Q: The target is a DUF1002 domain-containing protein from Lactobacillales, possibly just one domain of it: MKRLTKIIATGLLGLVVSTTITPSAITFADVSAPNVEAEIYFTPEQQKLIDEGLTPENISILEKKLENYNAPKSTRQKRSVQTKAVKVAIRAALKNKNKLIGMVGKYIGSDAAASVGSAFKTAEPILKKLLKYESLAYGTVEGQVSTALIQAGMKSSTARTIAFWIRQGLEWLV

The starting design is a 63-residue minibinder: QFNLKYYRILIRIFMNALRAAAEGGAAAAAARRRRRYRVSSSTARRLMRLHRMFRRIEDDDDQ

Co-folded model of the target and the binder:
Amino acid sequence: MKRLTKIIATGLLGLVVSTTITPSAITFADVSAPNVEAEIYFTPEQQKLIDEGLTPENISILEKKLENYNAPKSTRQKRSVQTKAVKVAIRAALKNKNKLIGMVGKYIGSDAAASVGSAFKTAEPILKKLLKYESLAYGTVEGQVSTALIQAGMKSSTARTIAFWIRQGLEWLV
Amino acid sequence: QFNLKYYRILIRIFMNALRAAAEGGAAAAAARRRRRYRVSSSTARRLMRLHRMFRRIEDDDDQ
């Protein structure tokens, strides 16, 4: 009960924030309403990646490509393939954490890599337990890692951020 | 060329920063090296929509 409730709440907040956008300034239902500025903070490395990659032109190209994407398949029937890929990523990180840390450093930044590195020992037991799950998605990994970090005494906001970075590093390993 | 996986990563970096802003503290570990990044609400909405579209792709086929 407590573990399941915490995972749902943590994962829901992570997914809901990603899905419904931030509850503060950007959760507007009205897509025609412009002019809300979010207080977003990036490292210089991240700012460069965002500025160079997410240009108005590239956003338009992405919108066209994804609008034409046909999504005819049920996610449940594909879950077994997803689970296999997630487990491959977890095993790779457990065998060589520096590869995971390196991916986080390359794409997010050196401070994120240091945070993942220092938290990895604490996250390792839950990562090993996740290999025993019959069904996995990266969101489940993110939520379980976040919970494990919180249970080890980490502030919840810090734990969720580090869990997100670990999840992103895992996605990049596969 | 136009690698969708690369842009999915960029959009997730953006979305993580939005989540951190809403929660008021997730960036604290690296806050002093960070710069305020201003984004128009229209651009933010477009990126949020793209994120939802990428998530549908992930749910559809993790292959």

What is the site like?

A: It is mostly helical. Target I40, Y41 and F42 lie in a loop, followed by helices bearing nonpolar I50, L62 and L66. Another target patch mixes F164 and W172 with charged R160, R167 and E171. All structures and binding effects here are model predictions, and experiments might show otherwise.

Q: What does Y37F do in the binder's loop?

A: Predicted binding is reduced. Tyrosine lies against target I40, F42, Q47 and I50 and hydrogen-bonds to D51. Phenylalanine lacks the hydroxyl for that bond, but this design cannot be placed reliably, so the cause is uncertain.

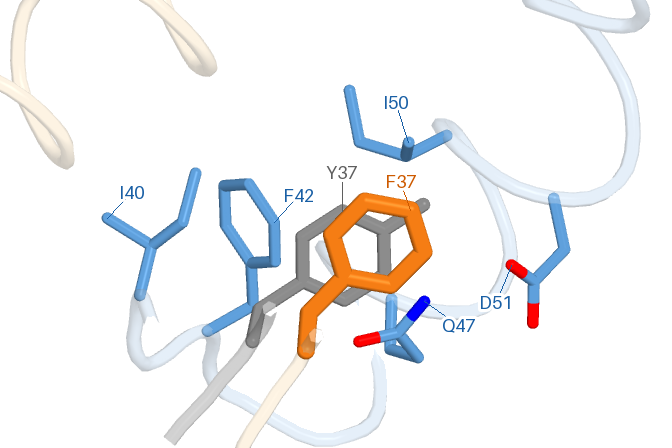
Y37F, with the old side chain gray, the new one orange, and target residues including F42 and D51 blue. In every panel, a dashed line is a polar contact in that particular model; the text goes by what most predictions agree on, which may be fewer bonds.

Q: And I13M, in the first helix?

A: It improves predicted binding. Isoleucine touches only target Q46, while methionine also reaches I50 and Y107. The longer, flexible chain probably fills the space better, although the binder shifts and its E23 loses a salt bridge to target R160. This becomes the parent sequence.

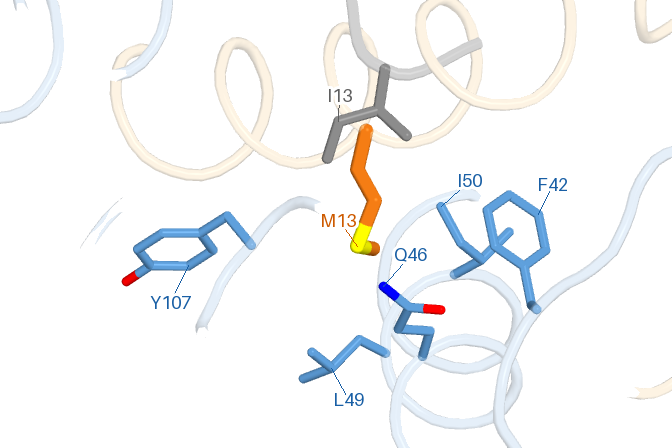
I13M beside target Q46, I50 and Y107.

Q: What about K5V with F14L, in the same helix?

A: Predicted binding is greatly reduced, with no dependable placement. Binder K5 only grazes the target, whereas F14 rests on target I40 and F42. Losing the ring may be the greater cost, but neither change is tested alone.

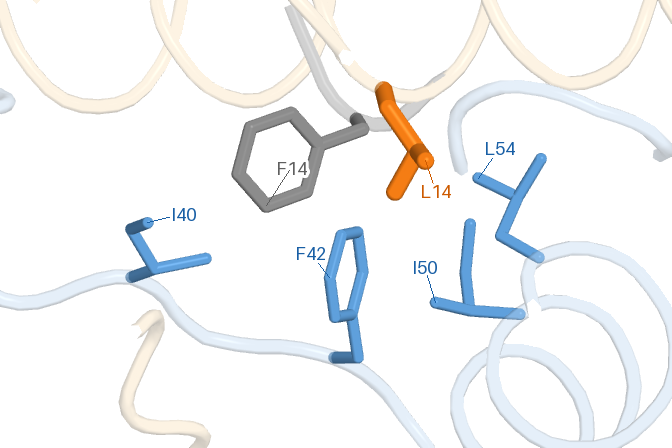
F14L laid onto the parent's pose, near target I40 and F42.

Q: How does I9M fare with G25E?

A: Predicted binding is improved, and both join the parent sequence. In the first helix, I9 touches only target W172; methionine adds I108, F164 and Q168. In the second, glutamate replaces a glycine with no lasting contact, forming a salt bridge to target K155 and a hydrogen bond to S157. The pose shifts, and either change could contribute.

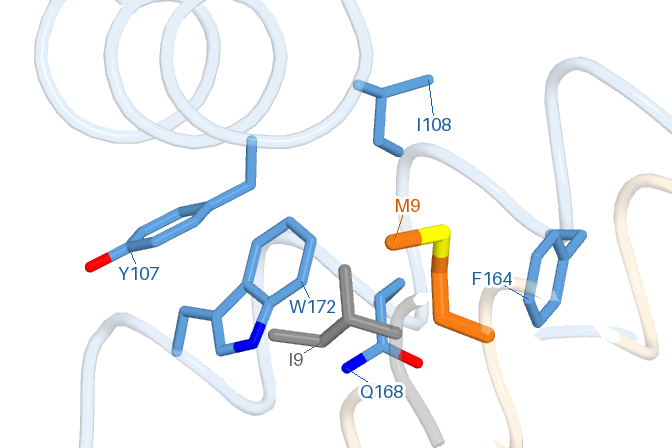
I9M among target I108, F164, Q168 and W172.

Q: What happens with S41A, in the third helix?

A: Predicted binding is essentially unchanged, so the parent sequence stays. Alanine gives up serine's contact with target N35, which apparently contributes little.

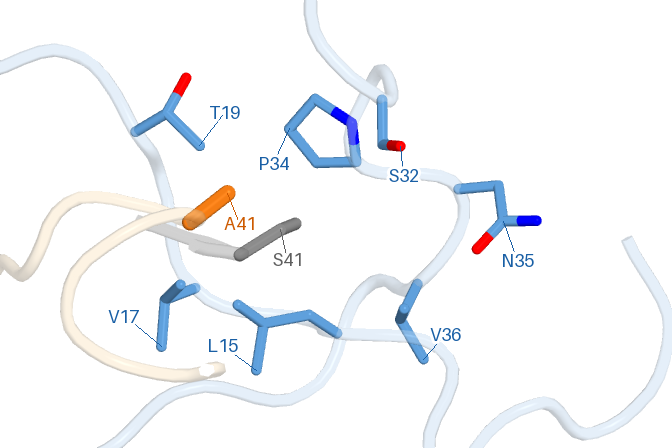
S41A near target P34, N35 and V36.

Q: And L50F, further along that helix?

A: It sharply reduces predicted binding. Leucine fits against target L62 and E63, and with phenylalanine no reliable pose emerges. The rigid ring may be too bulky there.

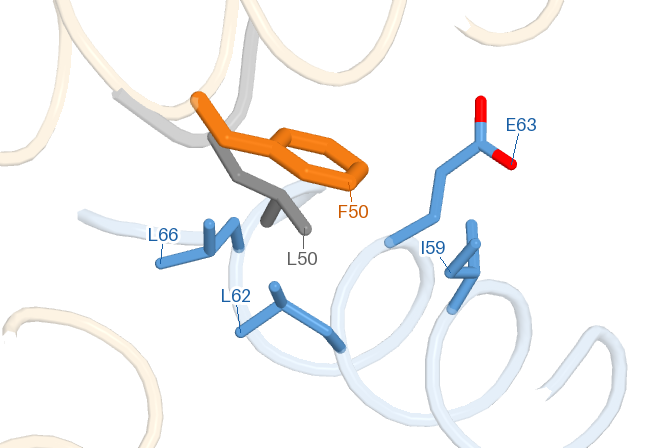
L50F with target L62, E63 and L66.

Q: Suppose A26G, Y37R and S41A come together?

A: Predicted binding is about the same, and none is kept. Binder R37 retains the backbone hydrogen bond to target I40 and forms a salt bridge with D51, perhaps offsetting lost ring packing. Binder G26 only brushes target Y41, where alanine packs, and binder A41 touches target N35 and V36.

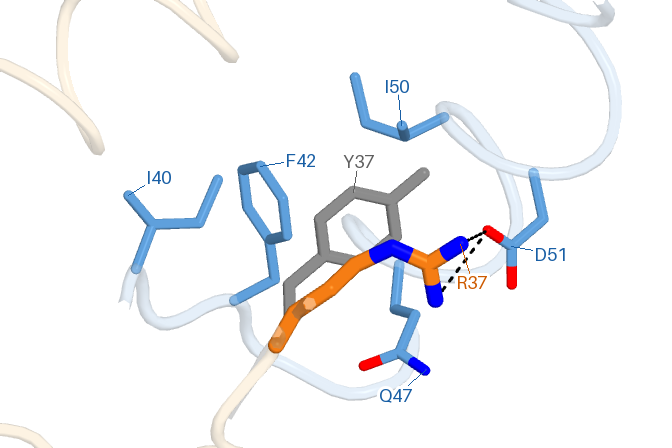
Y37R beside target I40, F42 and D51.

Q: What about Y7F, A21E and R36E?

A: This design's predicted binding is greatly reduced. Binder F7 keeps tyrosine's packing but loses its hydrogen bond to target N58. Reversing the charge at binder position 36 trades a salt bridge with target E37 for likely repulsion from E39. Binder E21 gains contact with target I40 as the pose shifts. The polar losses are plausible causes, though not separable.

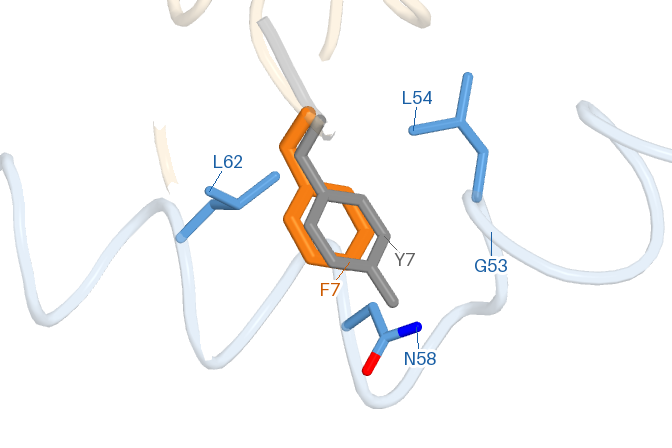
Y7F against target G53, N58 and L62.

Q: And L10I, A21H and E58H?

A: Together they strongly reduce predicted binding. Binder I10 touches target I50 and L54, losing leucine's contacts with L49 and G53. Binder H58 loses glutamate's salt bridge to target R167. Binder H21 gains a hydrogen bond to the target's E39 backbone, but in the shifted pose binder M9 leaves target I108 and F164.

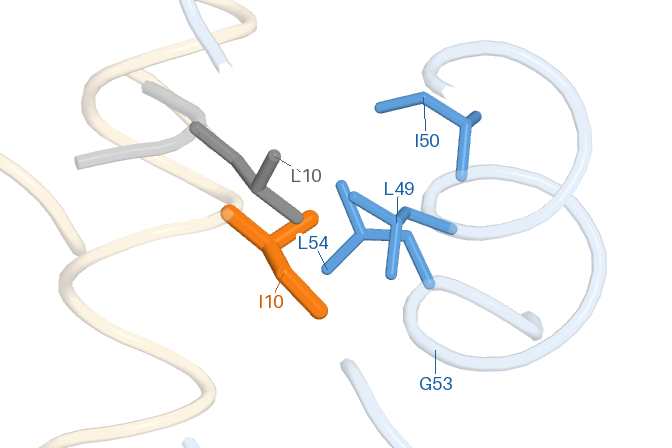
L10I beside target L49, I50, G53 and L54.

Q: What comes of F2I, L10R and L50I?

A: Predicted binding is much reduced, leaving no trustworthy pose. All three original side chains pack against the target's helical stretch from L49 to K65. Arginine's charge probably suits the nonpolar patch poorly, but the isoleucines may also fit badly.

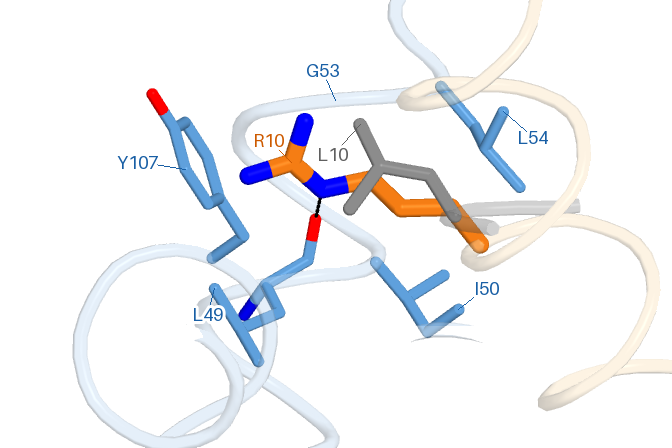
L10R near target L49, I50 and L54.

Q: How about F2P, N16M and R19E?

A: They leave predicted binding roughly unchanged and are not kept. Proline loses phenylalanine's contacts with target N58, I61, L62 and K65. Meanwhile binder M16 settles against target T161 and F164, which asparagine only skims, and binder E19 replaces a like-charge pairing with a salt bridge to target R160. Gains and losses may cancel.

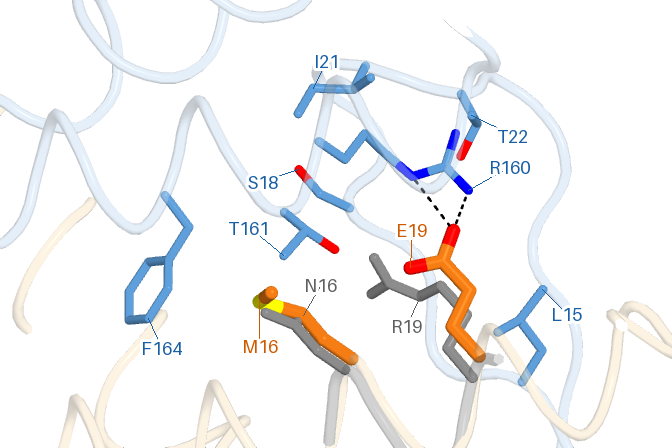
R19E and N16M with target R160, T161 and F164.

Q: And N16W, E25S and R35M?

A: Predicted binding is reduced. Binder W16 reaches target F164 and W165, but binder S25 loses glutamate's links to target K155 and S157. Binder M35 keeps the backbone bond to target F42 while losing contact with P44. The pose also shifts, so no single cause stands out.

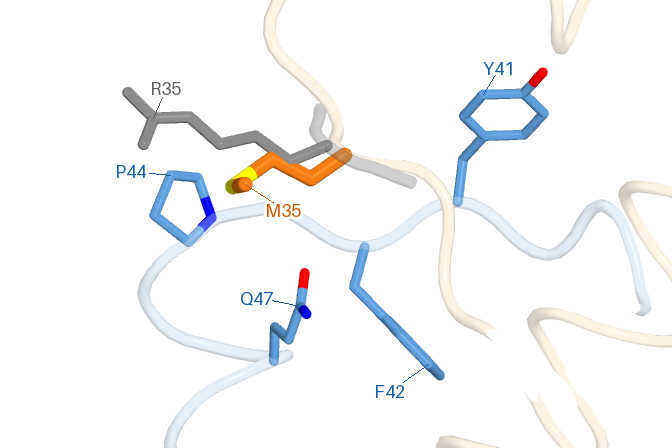
R35M near target F42 and P44.

Q: What do L10Y, R46H and M48Y do?

A: They greatly reduce predicted binding, and the binder has no convincing placement. Tyrosine may crowd leucine's spot beside target G53, and histidine is unlikely to reproduce arginine's bonds to target S60 and E63. Binder M48 has no stable contact to lose.

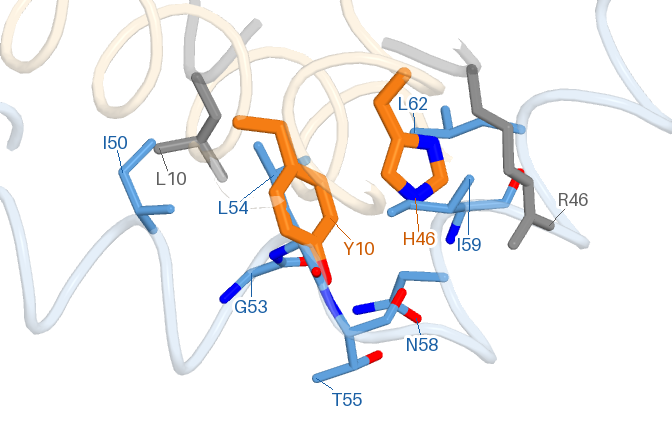
R46H and L10Y laid onto the parent's pose, near target G53, L54 and I59.

Q: What about F14Y, R33G and R34H?

A: Predicted binding is improved, and all three enter the parent sequence. Binder Y14 touches target F42 as well as I40, phenylalanine's only partner in the parent. In the binder's loop, H34 keeps arginine's contacts with target Y41, F42 and T43, and G33 gives up only glancing ones. The pose shifts, breaking the links from binder E25, R36 and Y37 to target K155, E37 and D51, respectively. Better packing around target F42, which binder M13 now touches too, may outweigh those losses.

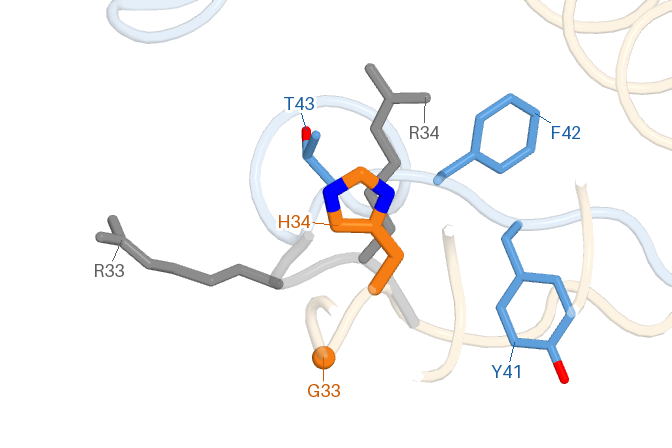
R34H and R33G beside target Y41, F42 and T43.

Q: And F2P with Y37L?

A: The pair reduces predicted binding. Proline again sheds phenylalanine's contacts, while leucine keeps the backbone bond to target I40 but no longer reaches I50. Either loss could matter, since the earlier F2P design has possible compensating gains.

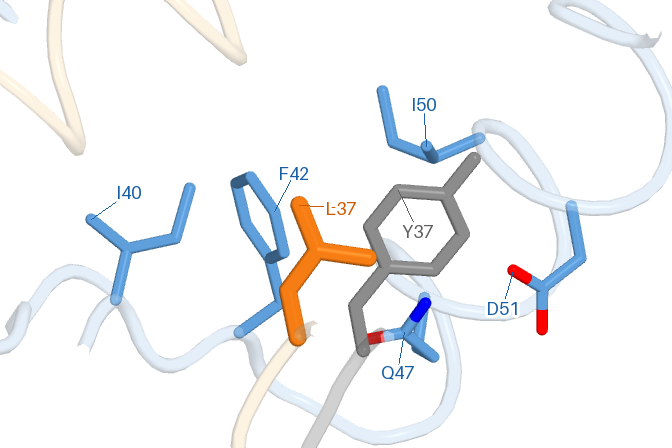
Y37L with target I40, F42 and I50.

Q: What does A44I do in the third helix?

A: Predicted binding is sharply reduced. Alanine has no persistent target contact; isoleucine touches target A29, and the binder shifts, parting its L4 from target K65 and its M13 from target F42. Other contacts form, so the size of the drop is not well explained.

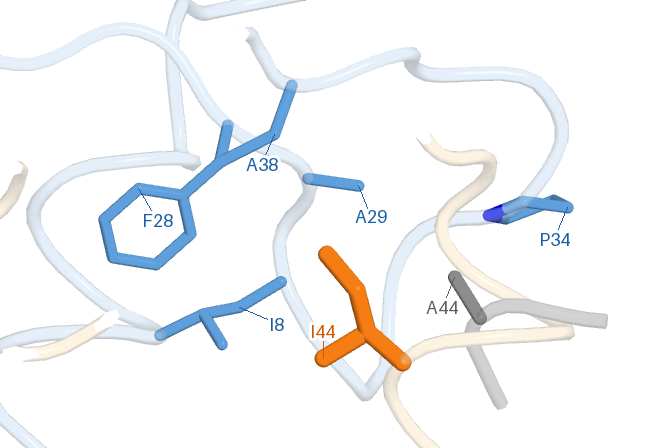
A44I near target F28, A29 and P34.

Q: And R35T, in the loop?

A: Predicted binding stays about level, and arginine is retained. Threonine touches target Q47 instead of P44 and preserves the backbone bond to F42, which may matter more than the side chain.

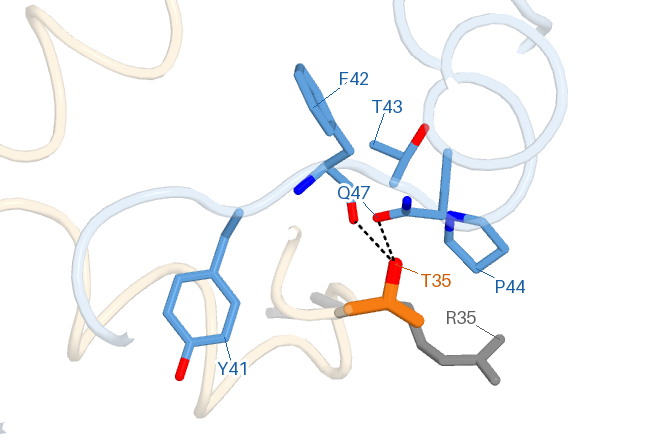
R35T beside target F42, P44 and Q47.

Q: How does M48R fare in the third helix?

A: Predicted binding is practically unchanged, so the parent sequence stands. Methionine has no regular target partner and arginine merely grazes target E37, suggesting a peripheral position.

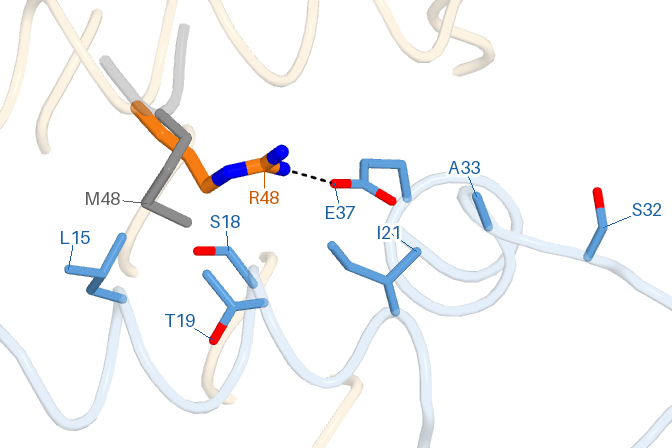
M48R near target A33 and E37.

Q: What about L10K with A26E?

A: Predicted binding is greatly reduced. Lysine hydrogen-bonds to the backbone of target L49 but loses leucine's contact with I50, and brings charge to a nonpolar patch. Binder E26 keeps alanine's contact with target Y41 but loses E39, possibly through repulsion. The pose shifts, and either change could be responsible.

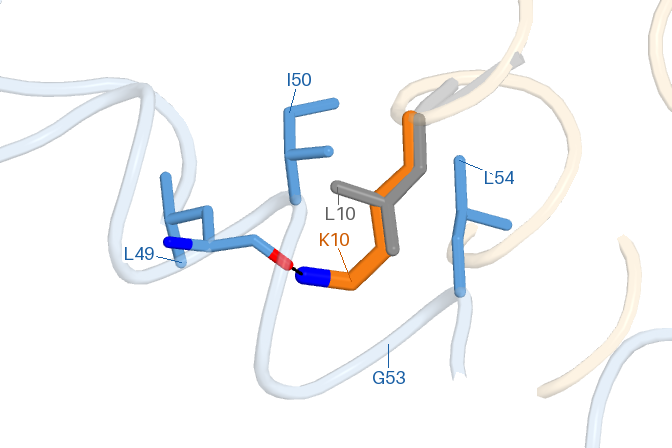
L10K among target L49, I50, G53 and L54.

Q: Which design is best overall?

A: The one carrying I9M, I13M, F14Y, G25E, R33G and R34H. Its predicted binding is greatly improved over the start, and its interface is confidently modelled.

Its sequence is: QFNLKYYRMLIRMYMNALRAAAEGEAAAAAARGHRRYRVSSSTARRLMRLHRMFRRIEDDDDQ

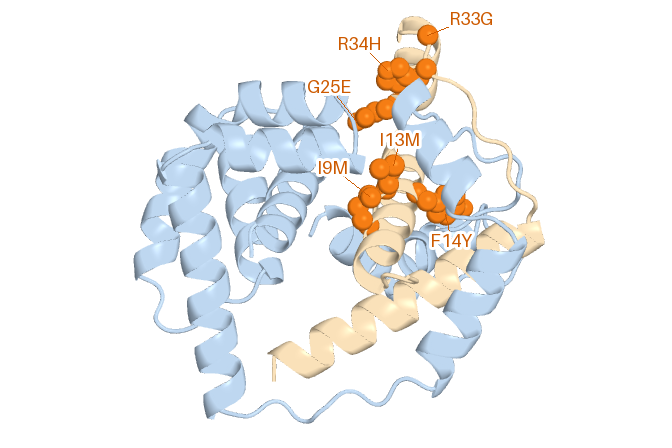
The final complex, with the target pale blue, the binder pale orange and side chains that differ from the start as orange spheres.

Q: What does this target want from a binder?

A: The predictions favor a well-fitted, largely nonpolar face on the first helix: methionine at 9 against target F164 and W172, leucine at 10 against target L49 and L54, methionine at 13 reaching target I50, and an aromatic ring at 14 over target I40 and F42. Binder F2, Y7 and L50 extend that packing around target L62.

In the binder's loop, they favor backbone bonds from positions 35 and 37 to target F42 and I40. Position 35 tolerates threonine, while 37 does best with tyrosine, or arginine in one combination. Around this core, binder K5 and R8 pair with target E171, binder R46 with target E63, and binder E23 and E58 with target R160 and R167.

The predictions disfavor phenylalanine at binder positions 37 and 50 and isoleucine at 44, each tested alone. Every design replacing binder L10 also fares far worse, though always alongside other changes, so leucine is the safest choice there.